Interviewer: What chemical problem does this site pose?

Designer: The target is a DUF4168 domain-containing protein from Cyanophyceae. Its largely helical surface mixes greasy side chains with acids, bases and amides, so a binder has to cover the hydrophobic parts while accommodating the polar groups among them. All structures and effects here come from a predictive model, not measurement, and real binding may differ.

Interviewer: The target sequence is: MPTRLTLTLLLLLTCLHRPAWGQATPSDDRIQRYALIVLELEPIRQAHLEEARRLLGTVNTSGNLCGERNLPTPVQTVCSRYFEKSQRLVEQRGLTIQEFNIITTQAQQDPNLSKRIQEAMLRQRKGF

The starting design, a 64-residue minibinder, is: MKYSEEERKEIKEVFKEMISIFSFFGLVSDFGKNNEAYYESLDDENQELFKEAMEDFKEEYKKK

Folding the sequences together gives this model.
Amino acid sequence: MPTRLTLTLLLLLTCLHRPAWGQATPSDDRIQRYALIVLELEPIRQAHLEEARRLLGTVNTSGNLCGERNLPTPVQTVCSRYFEKSQRLVEQRGLTIQEFNIITTQAQQDPNLSKRIQEAMLRQRKGF
Amino acid sequence: MKYSEEERKEIKEVFKEMISIFSFFGLVSDFGKNNEAYYESLDDENQELFKEAMEDFKEEYKKK
């Protein structure tokens, strides 16, 4: 008459103390600010990209020209102006540059966040 | 179709803007992986519009 008591005491209380909520998705207010910033950045990005391309000549490049290494000094100057303008716009709309970059990185890895961003961008464009 | 022609145009422009900003920080391979999961999460009409936006983005980038 062997009675087998399988007592599985998995004390995961230390895992429950992990601050998982510290990496929670952005609030709706932050998503709305983020979406507005992205919409307002696009013409600024396009203008600076066009200037950078003229300085390099007519070459086909990826969409992230200012992220490339070994850029000529005139192109580096254009990219620096773009980043400065972008930072000012982000801060004017109530995010820090760190918050903006975190949301961008999270969206690249989270389809539900990307859907929330799309919906917010559409609402702001649907002044139509 | 679920969207009007005007709505389809706006959705496609928003997808192009999202592709643009996500390219800002991503490598090409990382961009493809992340966008694939998002793409697969979309319904059929949004998938169609996303593909059109990606093709438009690539074409516009080559011309400019």

How do they fit together?

Designer: The binder's first helix supplies most of the interface, touching target residues from Val38 and Glu42 across to Met121 and Arg125. Its second helix meets the target around Pro111, and its third reaches Leu49 and Arg53. Each mutant is compared with the parent, meaning the best design so far.

Interviewer: What does E17I do, in the first helix?

Designer: It comes out ahead in the prediction and becomes the parent. Binder Glu17 lies against the target's Glu42 and Met121 and forms a salt bridge with Arg125. Ile17 gives up the bridge but keeps the packing. Elsewhere, binder Ser20 and Phe22 lose hydrogen bonds to target Glu42 and Gln108, and Ile21 leaves target Phe100. I infer that removing an acid beside another acid, and offering methionine a hydrophobic partner, outweighs those losses.

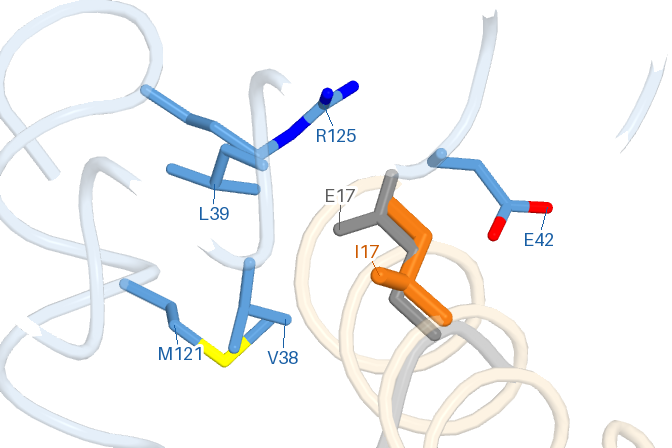
E17I, with the old side chain gray, the new one orange, and target Val38, Leu39, Glu42, Met121 and Arg125 blue. In every panel, a dashed line is a polar contact in that particular model; the description keeps to bonds found in a majority of the models.

Interviewer: And D30R together with Y61H?

Designer: The pair is predicted to be neutral, so the parent stays. In a binder loop, Asp30 makes a backbone hydrogen bond to target Gln108, whereas Arg30 has no lasting partner. In the third helix, Tyr61 hydrogen-bonds to target Arg45 and rests on Leu49 and Arg53, which His61 only grazes. The contacts don't explain why these losses cost so little.

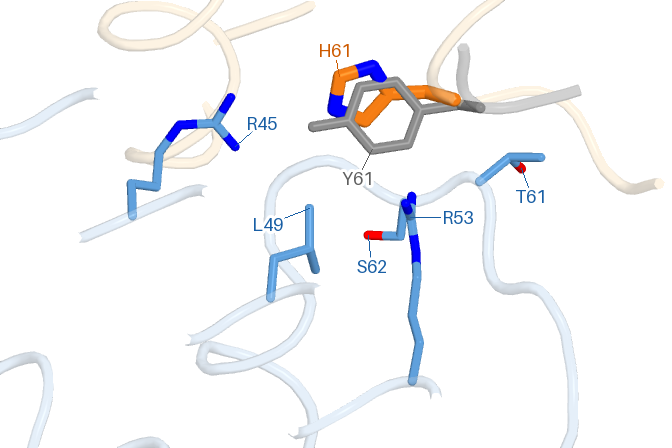
Y61H with target Arg45, Leu49, Arg53, Thr61 and Ser62.

Interviewer: What about K16R, back in the first helix?

Designer: This mutant is predicted to bind more tightly, and the edit is kept. Binder Lys16 has no consistent contact, but Arg16 forms a salt bridge with target Glu42, despite the like charge of target Arg45 nearby. Binder Ile17 also gains target Val38 and Glu60 pairs with Arg45, while Tyr61 slips off Arg53. Arginine's longer reach and broad guanidinium group may engage the acid more readily than lysine can.

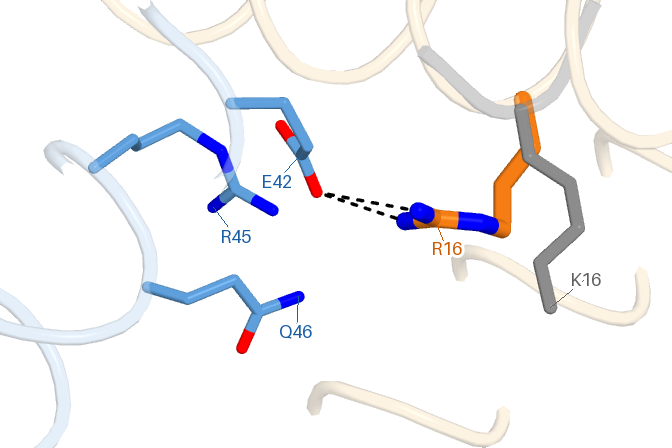
K16R with target Glu42, Arg45 and Gln46.

Interviewer: How do F15Y and L27G fare together?

Designer: They are predicted to boost binding, and both carry forward. Binder residue 15, in the first helix, lies against target Gln118 with either ring, and loop residue 27 has no regular target contact before or after. Binder Phe25 gains packing on target Leu41, while Ser20 loses its hydrogen bond to Arg45. Tyrosine might suit a polar neighbour, or glycine might let the loop relax, but neither edit can be credited separately.

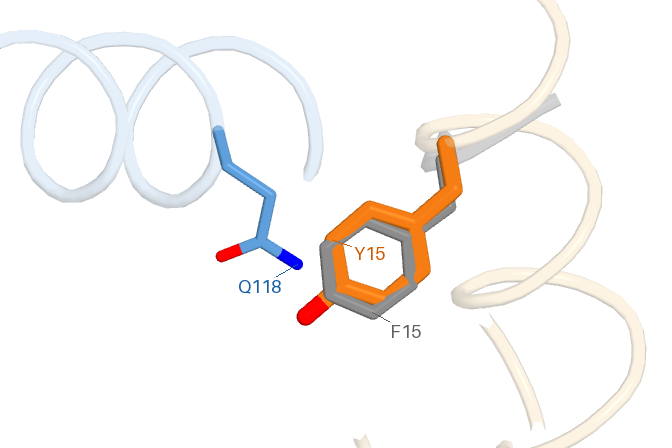
F15Y with target Gln118.

Interviewer: What happens with S29K, in the same loop?

Designer: The prediction is essentially unchanged, and the edit is set aside. Binder Ser29 only brushes target Ser62, and Lys29 finds no stable partner. Binder Ile21 picks up target Phe100 and Glu60 a hydrogen bond to Gln46, with no net benefit.

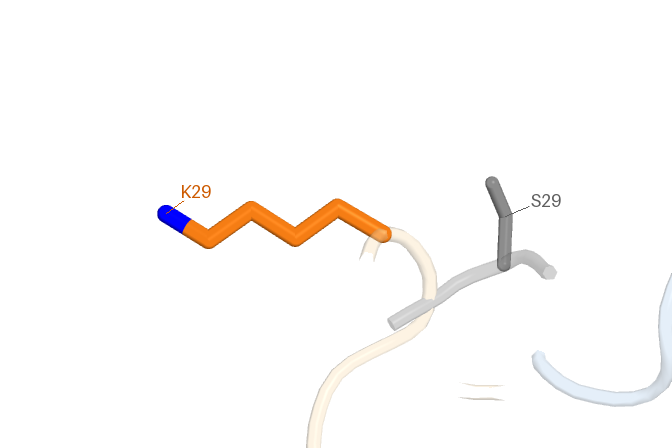
S29K, with the old binder laid onto the new pose and no target residue near enough to draw.

Interviewer: And K63R, in the binder's tail?

Designer: It is predicted to bind about as well as the parent, which stays. Binder Lys63 skims target Arg53, Thr58 and Val59, and Arg63 skims just Val59. Binder Phe25 gains target Phe83, while Tyr61 loses a backbone hydrogen bond to Thr61. Unlike at position 16, this arginine finds no acid to pair with.

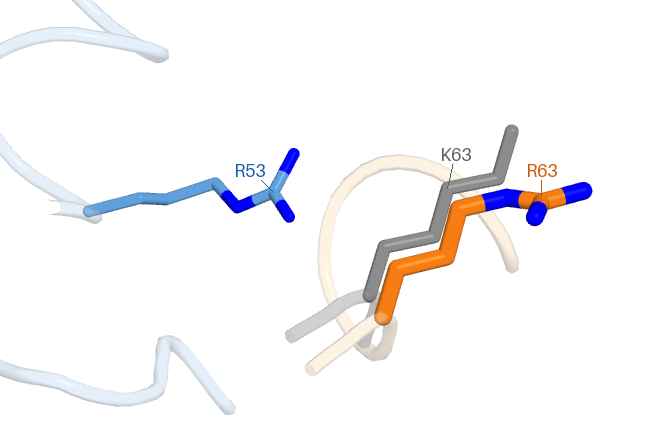
K63R with target Arg53.

Interviewer: What does shortening a third-helix acid with E60D do?

Designer: It comes out level in the prediction and is not adopted. Binder Glu60 forms a salt bridge with target Arg45, packs against Leu49 and sits near the like-charged Glu42. Asp60 retains only the backbone hydrogen bond to Arg53, while binder Ser20 regains its bond to Arg45. The bridge seems dispensable, perhaps because some repulsion disappears with it.

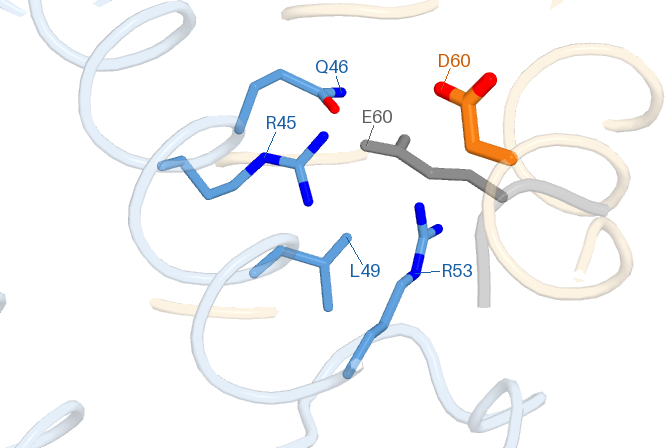
E60D with target Arg45, Gln46, Leu49 and Arg53.

Interviewer: And next door, Y61F?

Designer: Removing the hydroxyl is predicted to be neutral, so the parent keeps Tyr61. Phe61 loses the hydrogen bond to target Arg45 but still rests on Leu49 and Gly63, and its backbone bonding shifts from Asn60 and Thr61 to Val59. Binder Ser20 and Glu60 gain hydrogen bonds to target Arg45 and Gln46. Taken with the histidine mutant, this suggests a tolerant position.

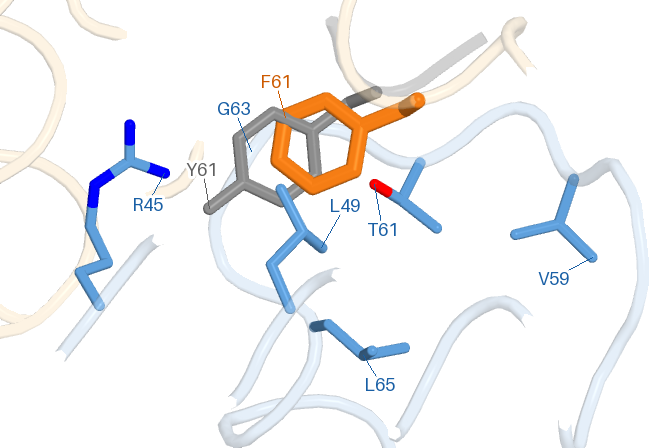
Y61F with target Arg45, Leu49, Val59, Thr61, Gly63 and Leu65.

Interviewer: What about S20A with I21A, in the first helix?

Designer: This mutant comes out ahead in the prediction and is the new parent. Binder Ala20 lies against target Arg45 as the serine does. Ala21 keeps the isoleucine's contact with target Val38 but not Leu41, and binder Glu60 gains a hydrogen bond to Gln46. Alanine favors helices, and less bulk may let this one seat more comfortably, though either edit could be responsible.

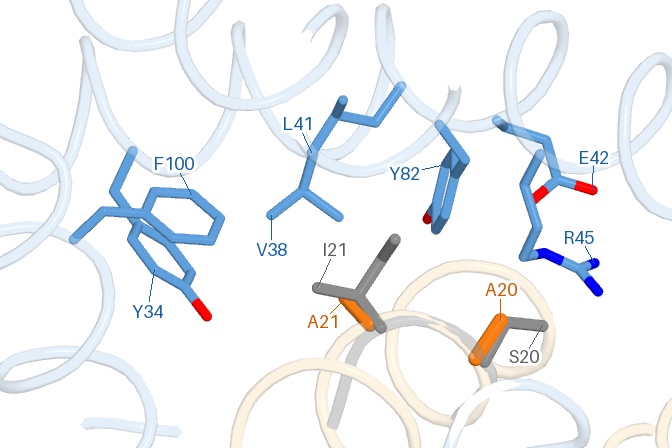
S20A and I21A with target Tyr34, Val38, Leu41, Glu42, Arg45, Tyr82 and Phe100.

Interviewer: Does the charge reversal K62E matter?

Designer: Predicted binding hardly moves, and the parent stands. This tail residue makes only glancing contact with target Val59 as either lysine or glutamate, so its charge probably has little to act on.

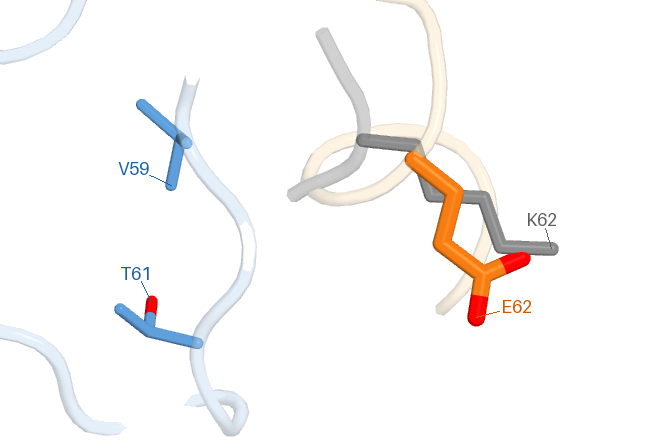
K62E with target Val59 and Thr61.

Interviewer: How about Y38F, in the second helix, with K63H?

Designer: Together they are predicted to be neutral, and neither is kept. Binder Phe38 covers target Pro111, Ser114 and Lys115 just as tyrosine does, and Met18 gains Ser114. In the tail, His63 trades the lysine's contact with target Gly57 for Thr58 and a backbone hydrogen bond to Val59, apparently an even exchange.

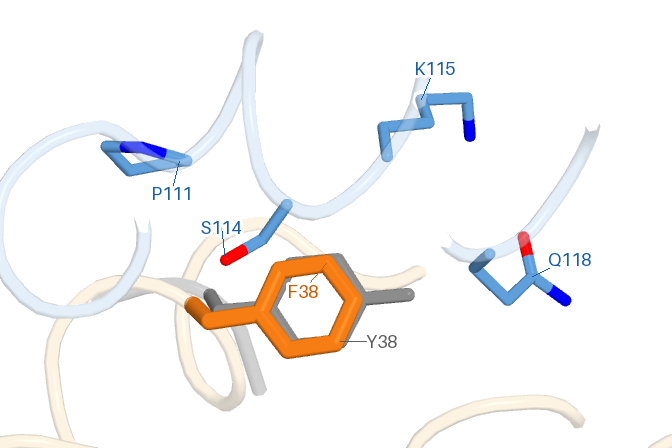
Y38F, from the mutant with K63H, with target Pro111, Ser114, Lys115 and Gln118.

Interviewer: And Y38F paired with K64Q?

Designer: That mutant ties with the parent in the prediction and is left behind. The ring at binder position 38 keeps its partners. At the chain's end, Lys64 has no persistent contact, and Gln64 merely brushes target Arg53 and Thr58. Binder Met18 again reaches target Ser114, and Ser23 and Asn34 gain hydrogen bonds to Asn64 and Gln108, yet these additions bring no advantage.

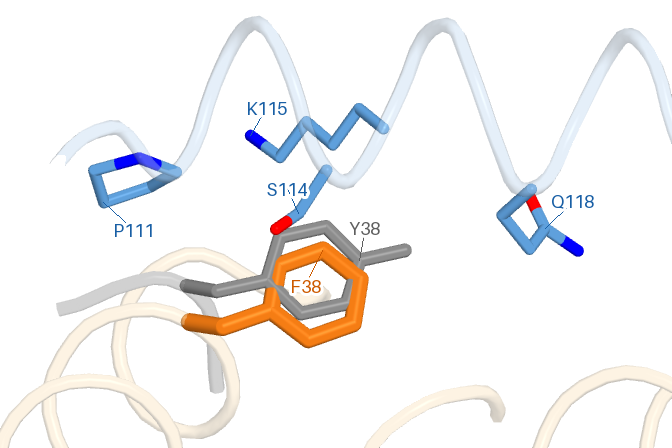
Y38F, from the mutant with K64Q, with target Pro111, Ser114, Lys115 and Gln118.

Interviewer: What do N34D and F57M do, in the second and third helices?

Designer: They are predicted to diminish binding, so both are dropped. Binder residue 34 stays at the fringe of target Gln108. Phe57 rests on target Gly63, whereas Met57 only grazes Arg45. Binder Tyr61 switches its hydrogen bond from Arg45 to the Gly63 backbone, and Met18 and Glu60 gain some packing. A flat ring may fit over glycine better than a flexible chain does, but the new charge at 34 could also be to blame.

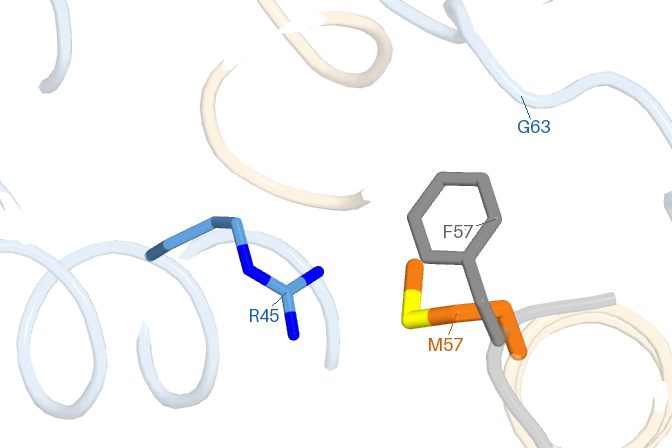
F57M with target Arg45 and Gly63.

Interviewer: What about E59K, also in the third helix?

Designer: No appreciable change is predicted, and the parent remains. Neither side chain keeps contact with the target, which probably explains the indifference to charge. Binder Val14 gains packing on target Arg125, without evident effect.

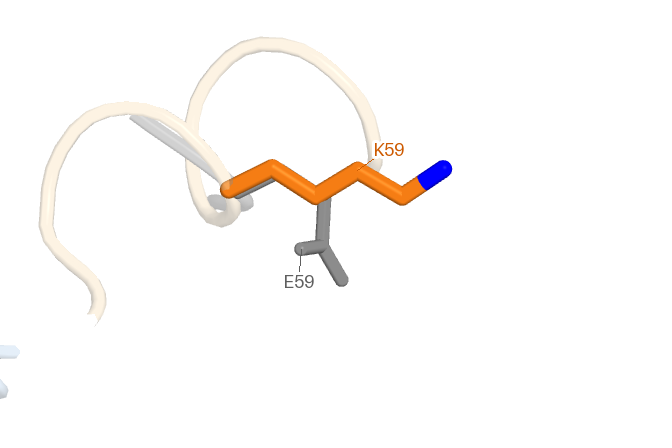
E59K, with no target residue near enough to draw.

Interviewer: And E60Y?

Designer: This edit is predicted to be deleterious and is discarded. Binder Tyr60 lies against target Leu49 and Arg53 and keeps the backbone hydrogen bond, but forfeits glutamate's salt bridge to Arg45 and hydrogen bond to Gln46. Aspartate lacks those too and is tolerated, so their loss is unlikely to be the whole reason. I infer that an acid suits this arginine-flanked spot better than a bulky, uncharged ring.

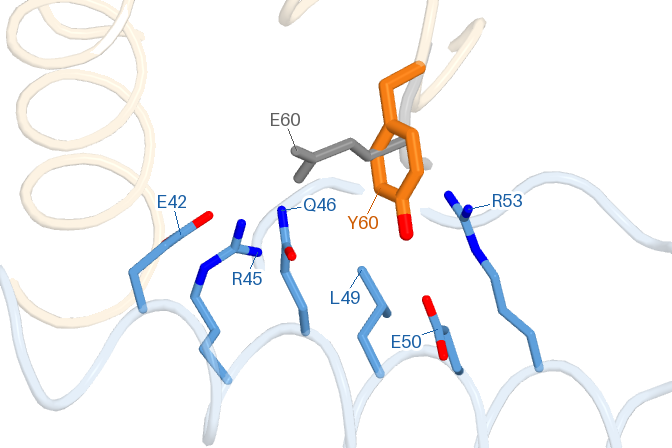
E60Y with target Glu42, Arg45, Gln46, Leu49, Glu50 and Arg53.

Interviewer: How do R16M and F25W fare, both in the first helix?

Designer: They come out even with the parent in the prediction, and neither is retained. Binder Met16 loses the salt bridge to target Glu42 and only skims Arg45 and Gln46. Trp25 keeps the phenylalanine's contacts with target Leu41, Ser86 and Phe100, exchanging Thr104 for Phe83. Binder Glu13 also pairs with target Arg125. Gains may offset the lost bridge, or the bridge may matter little by this stage.

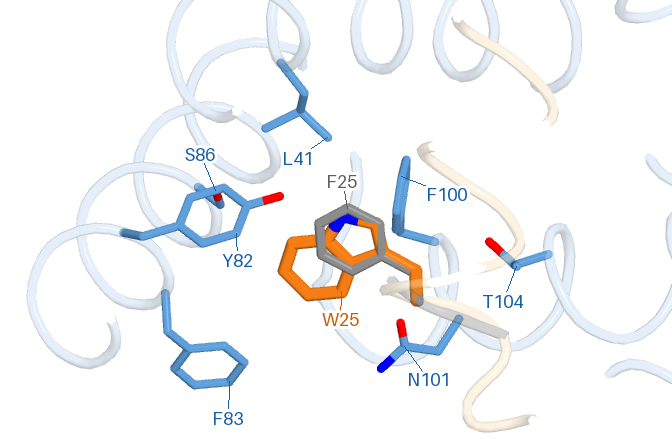
F25W with target Leu41, Tyr82, Phe83, Ser86, Phe100, Asn101 and Thr104.

Interviewer: And Y38F alone?

Designer: By itself it is predicted to be neutral, so Tyr38 stays. The binder's ring still covers target Pro111, Ser114 and Lys115, while Met18 gains Ser114 and Ser23 a backbone hydrogen bond to Asn64. All the mutants with this edit suggest that the hydroxyl is optional.

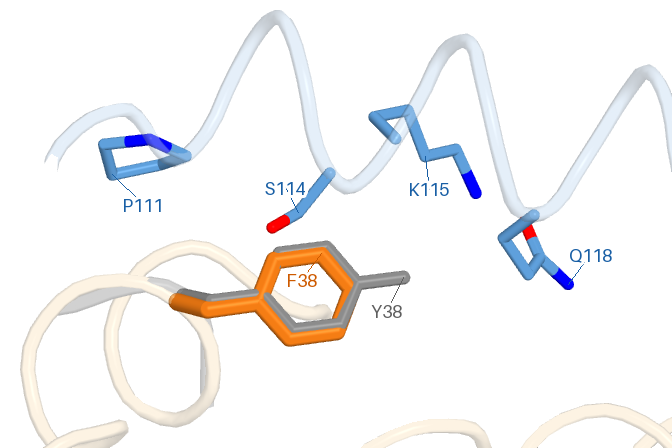
Y38F alone, with target Pro111, Ser114, Lys115 and Gln118.

Interviewer: Which design is best overall?

Designer: The one carrying F15Y, K16R, E17I, S20A, I21A and L27G. It comes out far ahead of the start in the prediction, with a confidently modelled interface. Its sequence is: MKYSEEERKEIKEVYRIMIAAFSFFGGVSDFGKNNEAYYESLDDENQELFKEAMEDFKEEYKKK

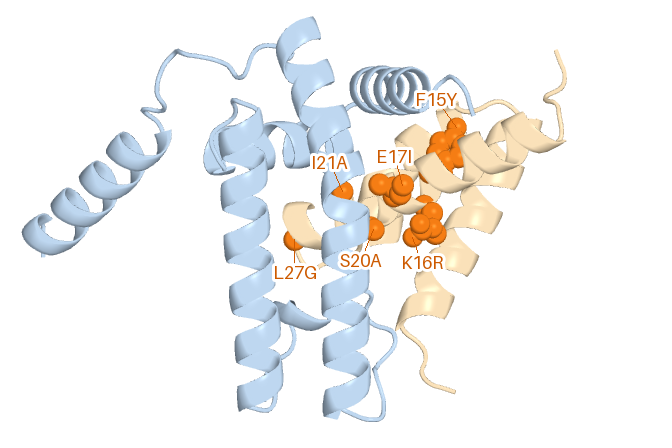
The final complex, with the target pale blue, the binder pale orange, and side chains that differ from the start as orange spheres.

Interviewer: So what does this target want from a binder?

Designer: The predictions favor a first helix with a mostly hydrophobic face. Binder Ile11, Val14 and Met18 cover the target's Gln118, Met121 and Leu122 patch, and the rings of Phe22, Phe24 and Phe25 rest near target Ala107, Tyr82 and Phe100 respectively. Around target Val38, Glu42 and Arg45, they favor isoleucine over glutamate at binder position 17, arginine over lysine at 16, and alanines at 20 and 21 as a pair. Tyr15 and Gly27 are likewise supported only together.

On the other helices, either tyrosine or phenylalanine serves at 38 and 61, and either acid at 60. The predictions argue against tyrosine at 60, and against replacing Phe57 with methionine alongside N34D. They show little reward for changing position 29, position 59 or the tail, where contact with the target is light or absent.